# An antibody Fv against an actinomycete cupin domain-containing protein

Target sequence: MTVTPIDLFSCSLHLHRGGEIQAGPRALDPERDGWRLTAFHAKTDADVHADHWEVHPEAEEVVSCLIGMIRLYLRPEEPGQREEEIRLTAGTAAIVPRGRWHRLELDTPSNVLAVTLPRGSRLEKRTVSRPRGPVPGRAGPGR

Starting design: VH: QVQLVQSGAEVKKPGASVKVSCKAFGYGLEFITIHWVRQAPGQGLEWVGWISLSSGETNYAQKFQGRVTMTRDTSISTAYMELSRLRSDDTAVYYCARQIVTDENLDIWGQGTMVTVSS VL: DIQMTQSPSSVSASVGDRVTIACRASESIDDNLNWYQQRPGKAPQLLIYAADDLESGVPSRFSGSGSGTDFTLTINSLQPEDFATYYCQQLDDDSSTFGGGTKLEIK

Folding the sequences together gives this model.
């Protein structure tokens, strides 16, 4: 049996029932139902989709910071509440509860490792209120 | 780090085909669609079509129907655009650009691939 | 197909000026209108999406307005880095169309 190195920043590890592990791309598979380990280097907030909320309805998620410092935000569960911030320094992780909408921001360039069960996961664009006058003529059903 | 990296410049003769690649890097690749947009020298941007990186579903601009084929290889997170029966007015820089599926915009662009069609 | 008409095709302006660029759609596109900046020799960059929402990291001197068929990009107090070409874009679930572009040149 030959063991070869896997470039963790260029692929994900797919963790299957029964203990099989396959290295593979992070491309979406409609039939995927297994744990995915993904590591990546993030230089900017765009590298972590900081302006989108993400949710994993079928399991908890591990989000860890290996190098650098990241901020994990949990979306408020009630109107008017602020986002809950969890700061992760190098060598720390958080366990995101099942069904909790969350997002990431960076304090500094960071290496992030996540363990995710991606089945049923969804995104939402984060809408941030900002000071401005009324927006005349804006019309967009479903906004 | 999120980015799109395209294959190198191509020089082709009229009547040939060209296949340009676009490799996607970063987080959340399962949520993206890759658009192809070209720009002839001194001209504006022209939309060619899109492909879902996950499903492989495509849609092409009417102008390119029958000459363009978009494919992807999920194992290397790469989208391809092939343009056939090339003519001199296909000379352009070809860009790939990312759409996050919940958004109606193109937020990350590749560096562009110059395709030159000349006799 | 939806046609996107941009005007003017070029503008000369000085640092500190206020510039307005127009974009018109051939039919209503609600607020599905994006603005891009392209510096010479570079790929386009998203500035504004959904007609009036600034992309992260875009300076507040940029603003967008409009809905339906008539849209405007405004740049307040031009800076040297703002001299570029600007494109509007309609993007929906099926397809996309770009405007012809507006080149902003230093006077």
């Amino acid at each position: 049996m030959t063991v070869t190195p896997i470039d963790l920043f260029s692929c994900s590890l797919h963790l299957h029932r029964g203990g099989e592990i396959q290295a593979g791309p992070r491309a979406l598979d409609p039939e995927r139902d297994g744990w995915r380990l993904t590591a990546f280097h993030a230089k900017t907030d765009a590298d972590v989709h900081a302006d989108h909320w993400e949710v994993h309805p079928e399991a908890e998620e591990v989000v860890s910071c290996l190098i650098g410092m990241i901020r994990l935000y949990l979306r408020p569960e009630e109107p008017g509440q602020r986002e809950e911030e969890i700061r992760l320094t190098a060598g720390t992780a958080a366990i995101v509860p099942r069904g909790r909408w969350h997002r990431l921001e960076l304090d500094t360039p960071s290496n992030v490792l996540a363990v995710t069960l991606p089945r049923g996961s969804r995104l939402e664009k984060r809408t941030v209120s900002r000071p401005r006058g009324p927006v005349p003529g804006r019309a967009g059903p479903g906004r | 780090q999120v980015q799109l990296v395209q294959s190198g410049a191509e020089v082709k003769k009229p009547g040939a085909s060209v296949k340009v690649s676009c490799k996607a890097f970063g987080y959340g690749l399962e949520f993206i669609t890759i658009h192809w947009v070209r720009q002839a020298p001194g001209q504006g941007l022209e939309w060619v079509g899109w492909i879902s990186l996950s499903s492989g579903e495509t849609n092409y601009a009417q102008k390119f129907q029958g000459r363009v084929t978009m494919t992807r290889d999920t194992s290397i997170s790469t989208a391809y655009m092939e343009l056939s029966r090339l003519r001199s007015d296909d000379t352009a820089v070809y860009y790939c650009a990312r759409q996050i599926v919940t958004d109606e915009n193109l937020d990350i662009w590749g560096q562009g691939t110059m395709v030159t069609v000349s006799s | 197909d939806i046609q996107m008409t941009q005007s003017p095709s070029s503008v000369s302006a000085s640092v500190g000026d206020r510039v307005t660029i127009a974009c018109r759609a051939s039919e209503s596109i609600d607020d599905n209108l994006n603005w891009y900046q392209q510096r010479p020799g570079k790929a386009p960059q998203l500035l504004i999406y959904a007609a009036d929402d600034l992309e992260s990291g875009v300076p507040s001197r940029f603003s967008g307005s409009g809905s339906g068929t008539d849209f405007t990009l405004t740049i307040n107090s031009l800076q040297p880095e703002d001299f570029a070409t600007y494109y509007c874009q309609q993007l929906d679930d099926d397809s996309s169309t770009f405007g012809g572009g507006t080149k902003l040149e230093i006077k």

The site on this cupin domain-containing protein combined strands, loops and a short helix. In CDR-H1, VH Tyr27 lay against target Phe40 and Glu54, VH Glu30 paired with target Arg36, and VH Phe31 covered target Ser121 and Leu123. CDR-H3 reached target His49, His52, Leu123 and Lys125, while VL Asp53 paired with target Arg130 and Arg132.

Nothing was measured: all structures and effects on binding were computed. Binder residues carry VH or VL, and numbering runs sequentially along each chain, without an antibody scheme. Each step started from, and was compared with, the best design so far, called the working design.

## CDR-H1 and its surroundings

Step 1 looked at VH leucine 29 to tyrosine and VL aspartate 31 to tyrosine. The prediction was much weaker binding. VH Leu29 had only grazed target Arg26, and VL Asp31 had no stable partner. The variant could not be placed reliably on the target, and those sparse contacts did not explain why.

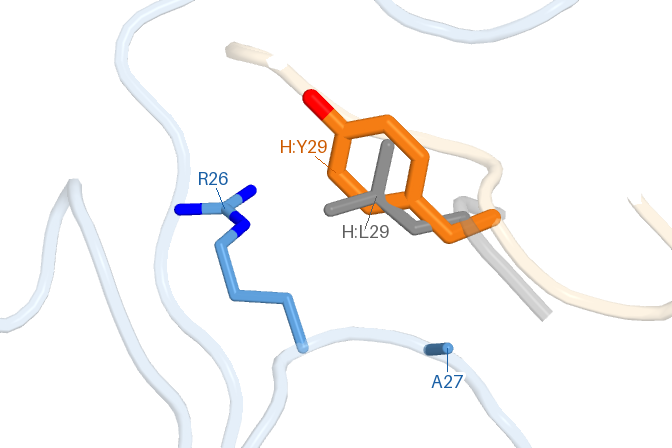
VH leucine 29 to tyrosine near target Arg26 and Ala27, with the old side chain gray, the new one orange and target residues blue. Only one of the repeated predictions is pictured each time, with dashes for its possible hydrogen bonds; a bond that most other predictions lack is treated as absent in the text.

Step 2 changed VH glycine 28 to asparagine and VH threonine 102 to aspartate. With these aboard, affinity was expected to hold about steady. VH Asn28 hydrogen-bonded to target His49, and VH Asp102 traded packing against target Leu123 for a salt bridge to target Arg122. However, the binder shifted and lost its bridges to target Arg36 and Lys125, so gains and losses may have cancelled. Neither swap was kept.

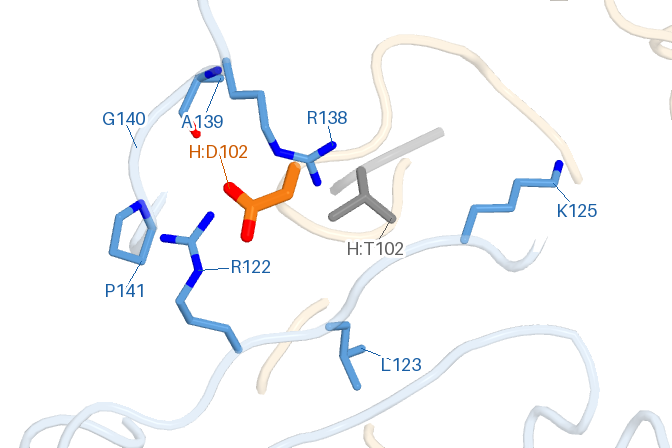
VH threonine 102 to aspartate, with target Arg122, Leu123 and Lys125.

In step 3, the predicted effect of VH phenylalanine 31 to leucine and VL asparagine 32 to arginine was strongly negative. No dependable binding orientation emerged. Leucine may have covered target Ser121 and Leu123 less well than the broad ring had. Alternatively, replacing the unengaged VL Asn32 with a positive residue may have suited this arginine-rich target poorly.

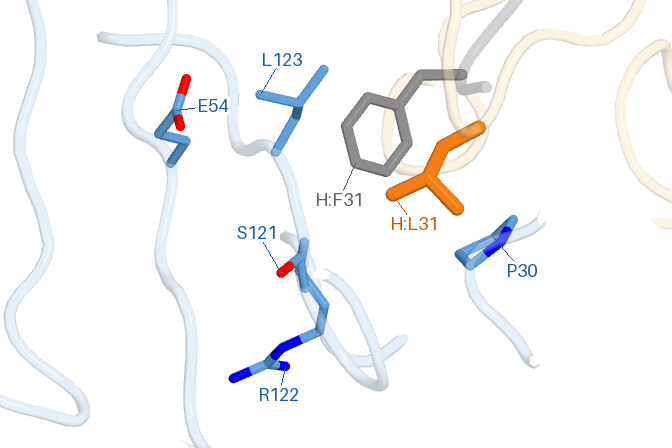
VH phenylalanine 31 to leucine, with target Ser121, Arg122 and Leu123.

Swapped into the working design at step 4, VH tyrosine 27 to asparagine and VH glutamate 30 to tyrosine severely impaired modelled binding. The pair removed both the ring resting on target Phe40 and the charge answering target Arg36. Either loss could have mattered, and the new complex was too uncertain to interpret.

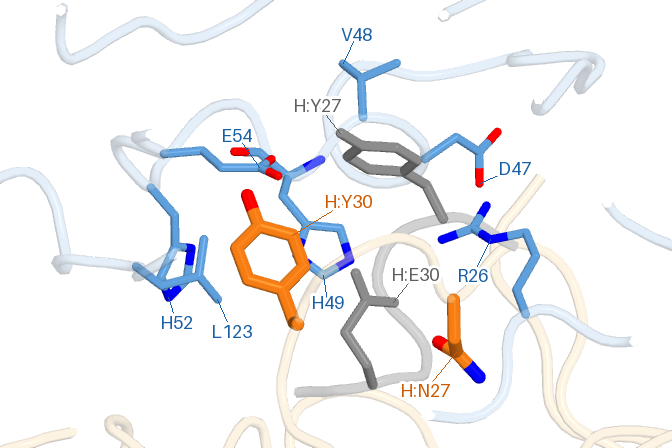
VH tyrosine 27 to asparagine and glutamate 30 to tyrosine, overlaid on the earlier design's pose, with target Arg26, His49 and Glu54.

Step 5, VH tyrosine 27 to leucine with VH glutamate 30 to tryptophan, was flagged in prediction as probably looser than the working design. Again the binder found no convincing placement. Hydrophobic bulk apparently could not stand in for the original combination of an aromatic ring and a salt bridge.

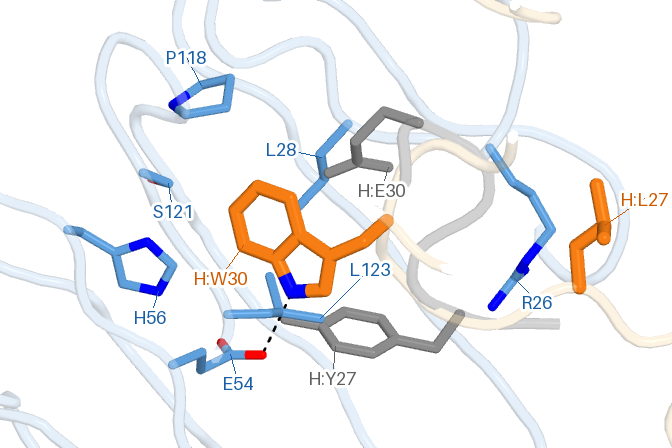
VH tyrosine 27 to leucine and glutamate 30 to tryptophan, with target Arg26, Glu54 and Leu123.

## CDR-H2, CDR-H3 and CDR-L2

Step 6 examined VH serine 54 to tyrosine and VH threonine 102 to isoleucine. The predicted call was greatly reduced binding. VH Ser54 had brushed target Leu28, and VH Thr102 had rested against target Leu123. Larger, greasier side chains may have fitted poorly, but no trustworthy structure emerged to show it.

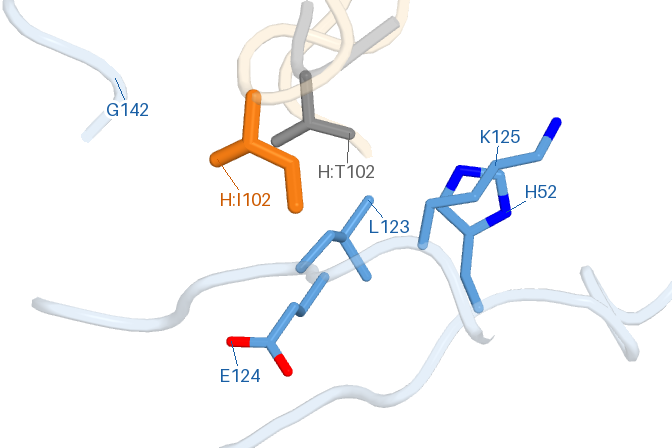
VH threonine 102 to isoleucine, with target His52, Leu123 and Lys125.

Step 7 introduced VL alanine 50 to tyrosine and VL glutamate 55 to phenylalanine. For a binder carrying both, affinity was expected to fall. VL Ala50 had made no lasting contact, while VL Glu55 sat near the similarly charged target Asp51. Any relief from that repulsion was apparently outweighed, though the variant's uncertain placement hid the cause. The starting Fv remained the working design.

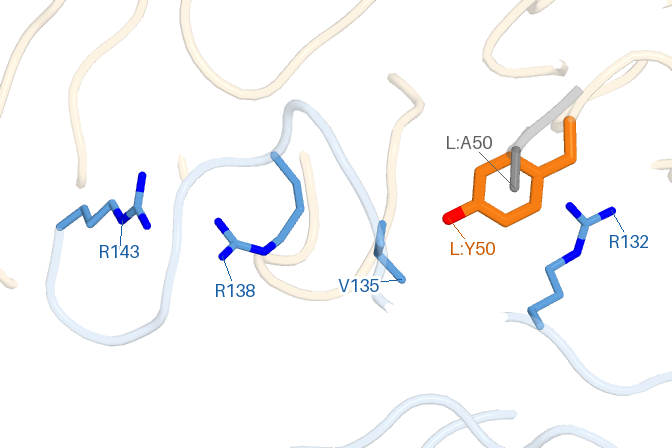
VL alanine 50 to tyrosine, with target Arg132, Val135 and Arg138.

## The strand from target Arg122 to Lys125

In step 8, the computed effect of VH valine 101 to aspartate and VH asparagine 105 to aspartate was positive, and both were carried forward. Neither old residue had engaged the target steadily, nor did VH Asp101, but VH Asp105 formed a salt bridge with target Lys125. As the binder shifted, VL Glu55 also paired with that lysine, while VH Asp103 exchanged its own bridge to it for packing. Surrounding a positive side chain with acids plausibly helped, although neither swap was tested alone.

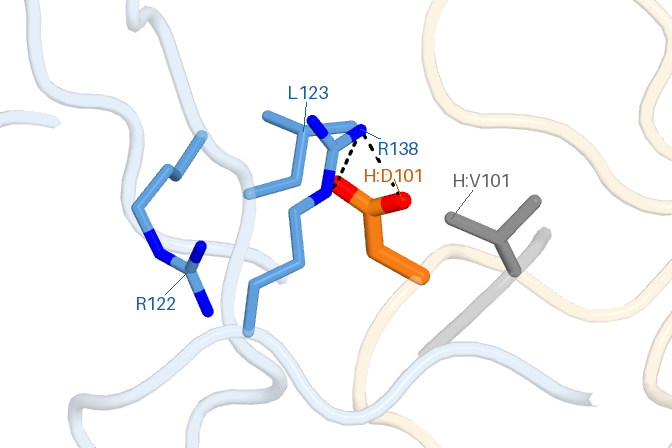
VH valine 101 to aspartate, with target Arg122, Leu123 and Arg138.

Introduced at step 9, VH phenylalanine 31 to tyrosine and VH aspartate 101 to threonine left predicted binding essentially unaltered and were not retained. VH Tyr31 preserved the ring's contacts with target Ser121 through Leu123 and added a hydrogen bond to target Glu54. VH position 101 stayed unengaged. A new hydrogen bond can bring little net gain, since both partners give up bonds to water.

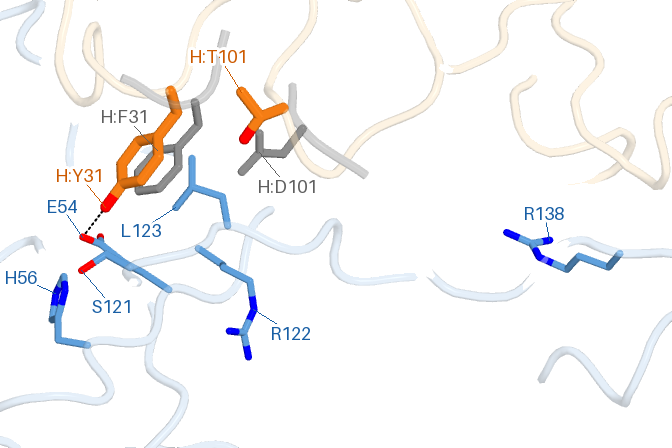
VH phenylalanine 31 to tyrosine and aspartate 101 to threonine, with target Glu54, Arg122 and Leu123.

## CDR-H2 and the target's tail

Step 10, VH tryptophan 50 to glutamine with VH glutamate 57 to leucine, was predicted to be probably looser than the working design. Neither position touched the target consistently before or after, so contacts offered no explanation. The tryptophan may have supported the antibody's own loops.

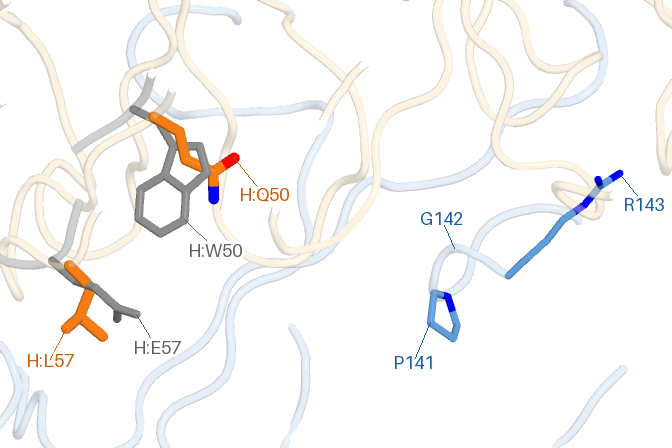
VH tryptophan 50 to glutamine and glutamate 57 to leucine, with target Pro141, Gly142 and Arg143.

Step 11 looked at VH glutamate 57 to glutamine and VH aspartate 105 to glutamine. The prediction was little change in binding, and the working design stood. Previously unengaged, VH position 57 now skimmed target Gly142 and Arg143. VH Gln105 lay against target Lys125 without the former salt bridge, suggesting that this bridge was dispensable or its loss offset elsewhere.

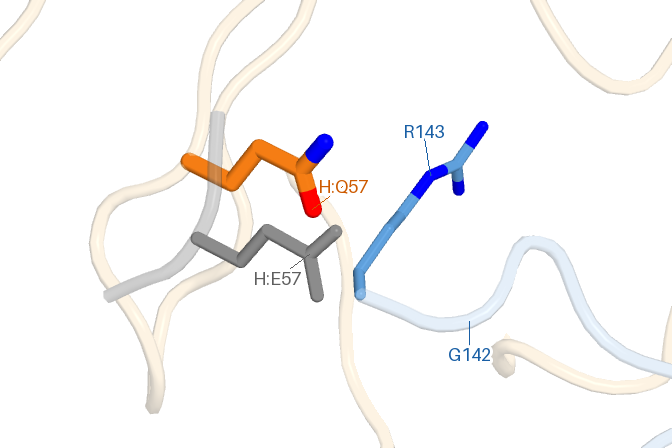
VH glutamate 57 to glutamine, with target Gly142 and Arg143.

## CDR-H3 and the flanking contacts

Step 12 changed VH threonine 102 to serine and VH glutamate 104 to proline. With this pair, affinity was expected to rise sharply, and both joined the working design. VH Thr102 had only grazed target Leu123 and Glu124, whereas serine hydrogen-bonded to target Arg122 and leaned against target Arg138. VH Pro104 lightly met that same Arg138, where glutamate had lacked a partner. VH Asp101 also gained a salt bridge to target Arg122. A smaller side chain and a stiffer backbone may together have settled the loop among these arginines.

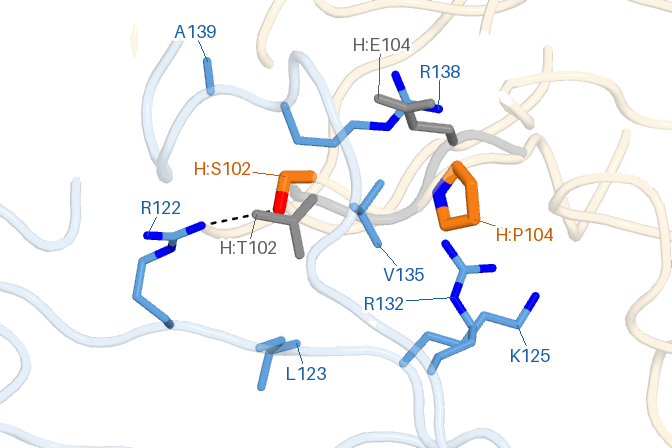
VH threonine 102 to serine and glutamate 104 to proline, with target Arg122, Leu123 and Arg138.

In step 13, the modelled effect of VH tyrosine 27 to phenylalanine and VL tyrosine 49 to tryptophan was strongly negative. VH Phe27 still met target Phe40 and His49 but lacked the hydroxyl that now bonded to target Glu54. VL Trp49 spread beyond target Lys125 to Arg126 and Thr127, while VH contacts with target Ala27 and Leu123 were lost. The missing hydroxyl, the larger VL ring or both may have disturbed the fit.

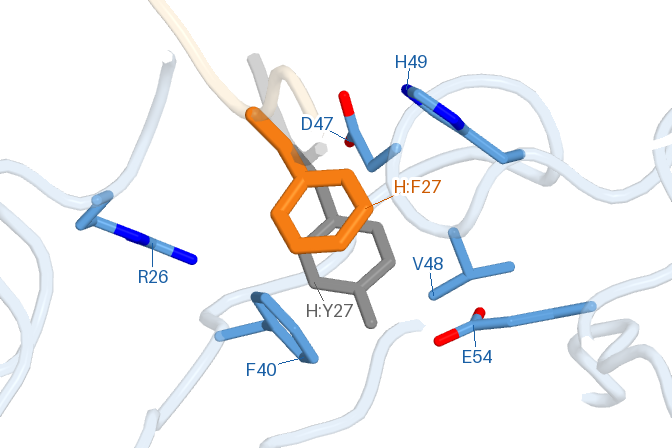
VH tyrosine 27 to phenylalanine, with target Phe40, His49 and Glu54.

Swapped in at step 14, VH serine 102 to threonine and VL leucine 91 to tyrosine impaired predicted binding. Threonine lost serine's hydrogen bond to target Arg122 and its packing against target Arg138. VL position 91 went from brushing that Arg138 to resting on target Val135, and VL Asp31 gained a bridge to target Arg130. The result fitted a preference for serine, without isolating it.

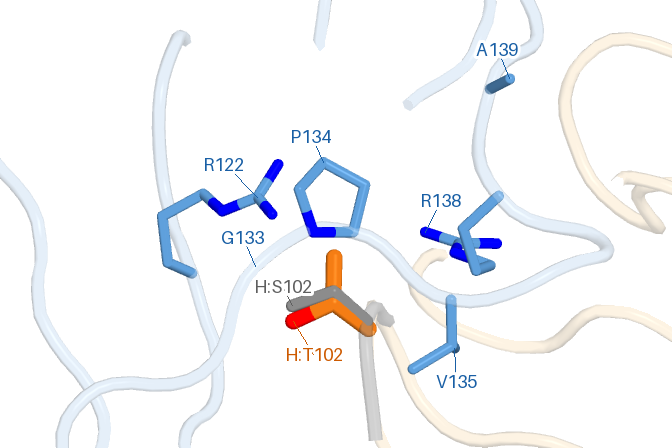
VH serine 102 to threonine, with target Arg122, Val135 and Arg138.

## The whole interface

The best design came from step 12 and carried four VH swaps: valine 101 to aspartate, threonine 102 to serine, glutamate 104 to proline and asparagine 105 to aspartate. It was predicted to bind far better than the start, with moderate confidence in the modelled interface.

Final design: VH: QVQLVQSGAEVKKPGASVKVSCKAFGYGLEFITIHWVRQAPGQGLEWVGWISLSSGETNYAQKFQGRVTMTRDTSISTAYMELSRLRSDDTAVYYCARQIDSDPDLDIWGQGTMVTVSS VL: DIQMTQSPSSVSASVGDRVTIACRASESIDDNLNWYQQRPGKAPQLLIYAADDLESGVPSRFSGSGSGTDFTLTINSLQPEDFATYYCQQLDDDSSTFGGGTKLEIK

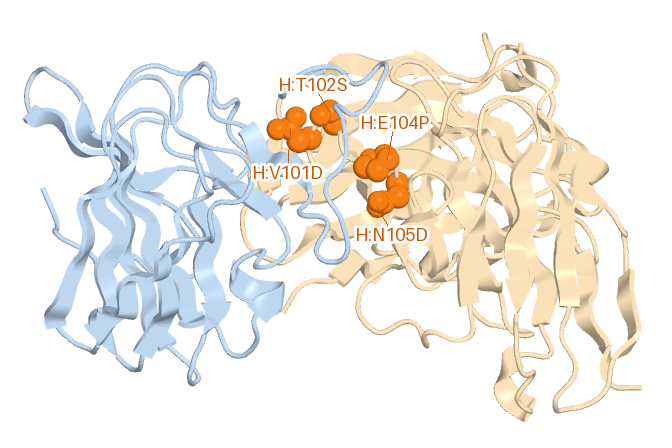
The final complex, with the target pale blue, the binder pale orange and side chains differing from the start as orange spheres.

In CDR-H1, the predictions favored VH Tyr27, with its ring on target Phe40 and hydroxyl toward target Glu54, an acid at VH 30 for target Arg36, and an aromatic ring at VH 31 over target Leu123.

In CDR-H3, they favored hydrophobic VH Ile100 against target His49, His52 and Leu123, then acidic VH Asp101 and small, polar VH Ser102 facing target Arg122, accompanied by VH Pro104. VH Asp103, VH Asp105, VL Tyr49 and VL Glu55 surrounded target Lys125, though glutamine seemed tolerable at VH 105. VL Asp31, Asp52 and Asp53 supplied negative charge for the patch formed by target Arg130 and Arg132.

The predictions argued against stripping the CDR-H1 rings or adding large aromatics around the site, even where this removed a repulsion or broadened a contact. Because swaps came in pairs, each single-position preference remained an inference.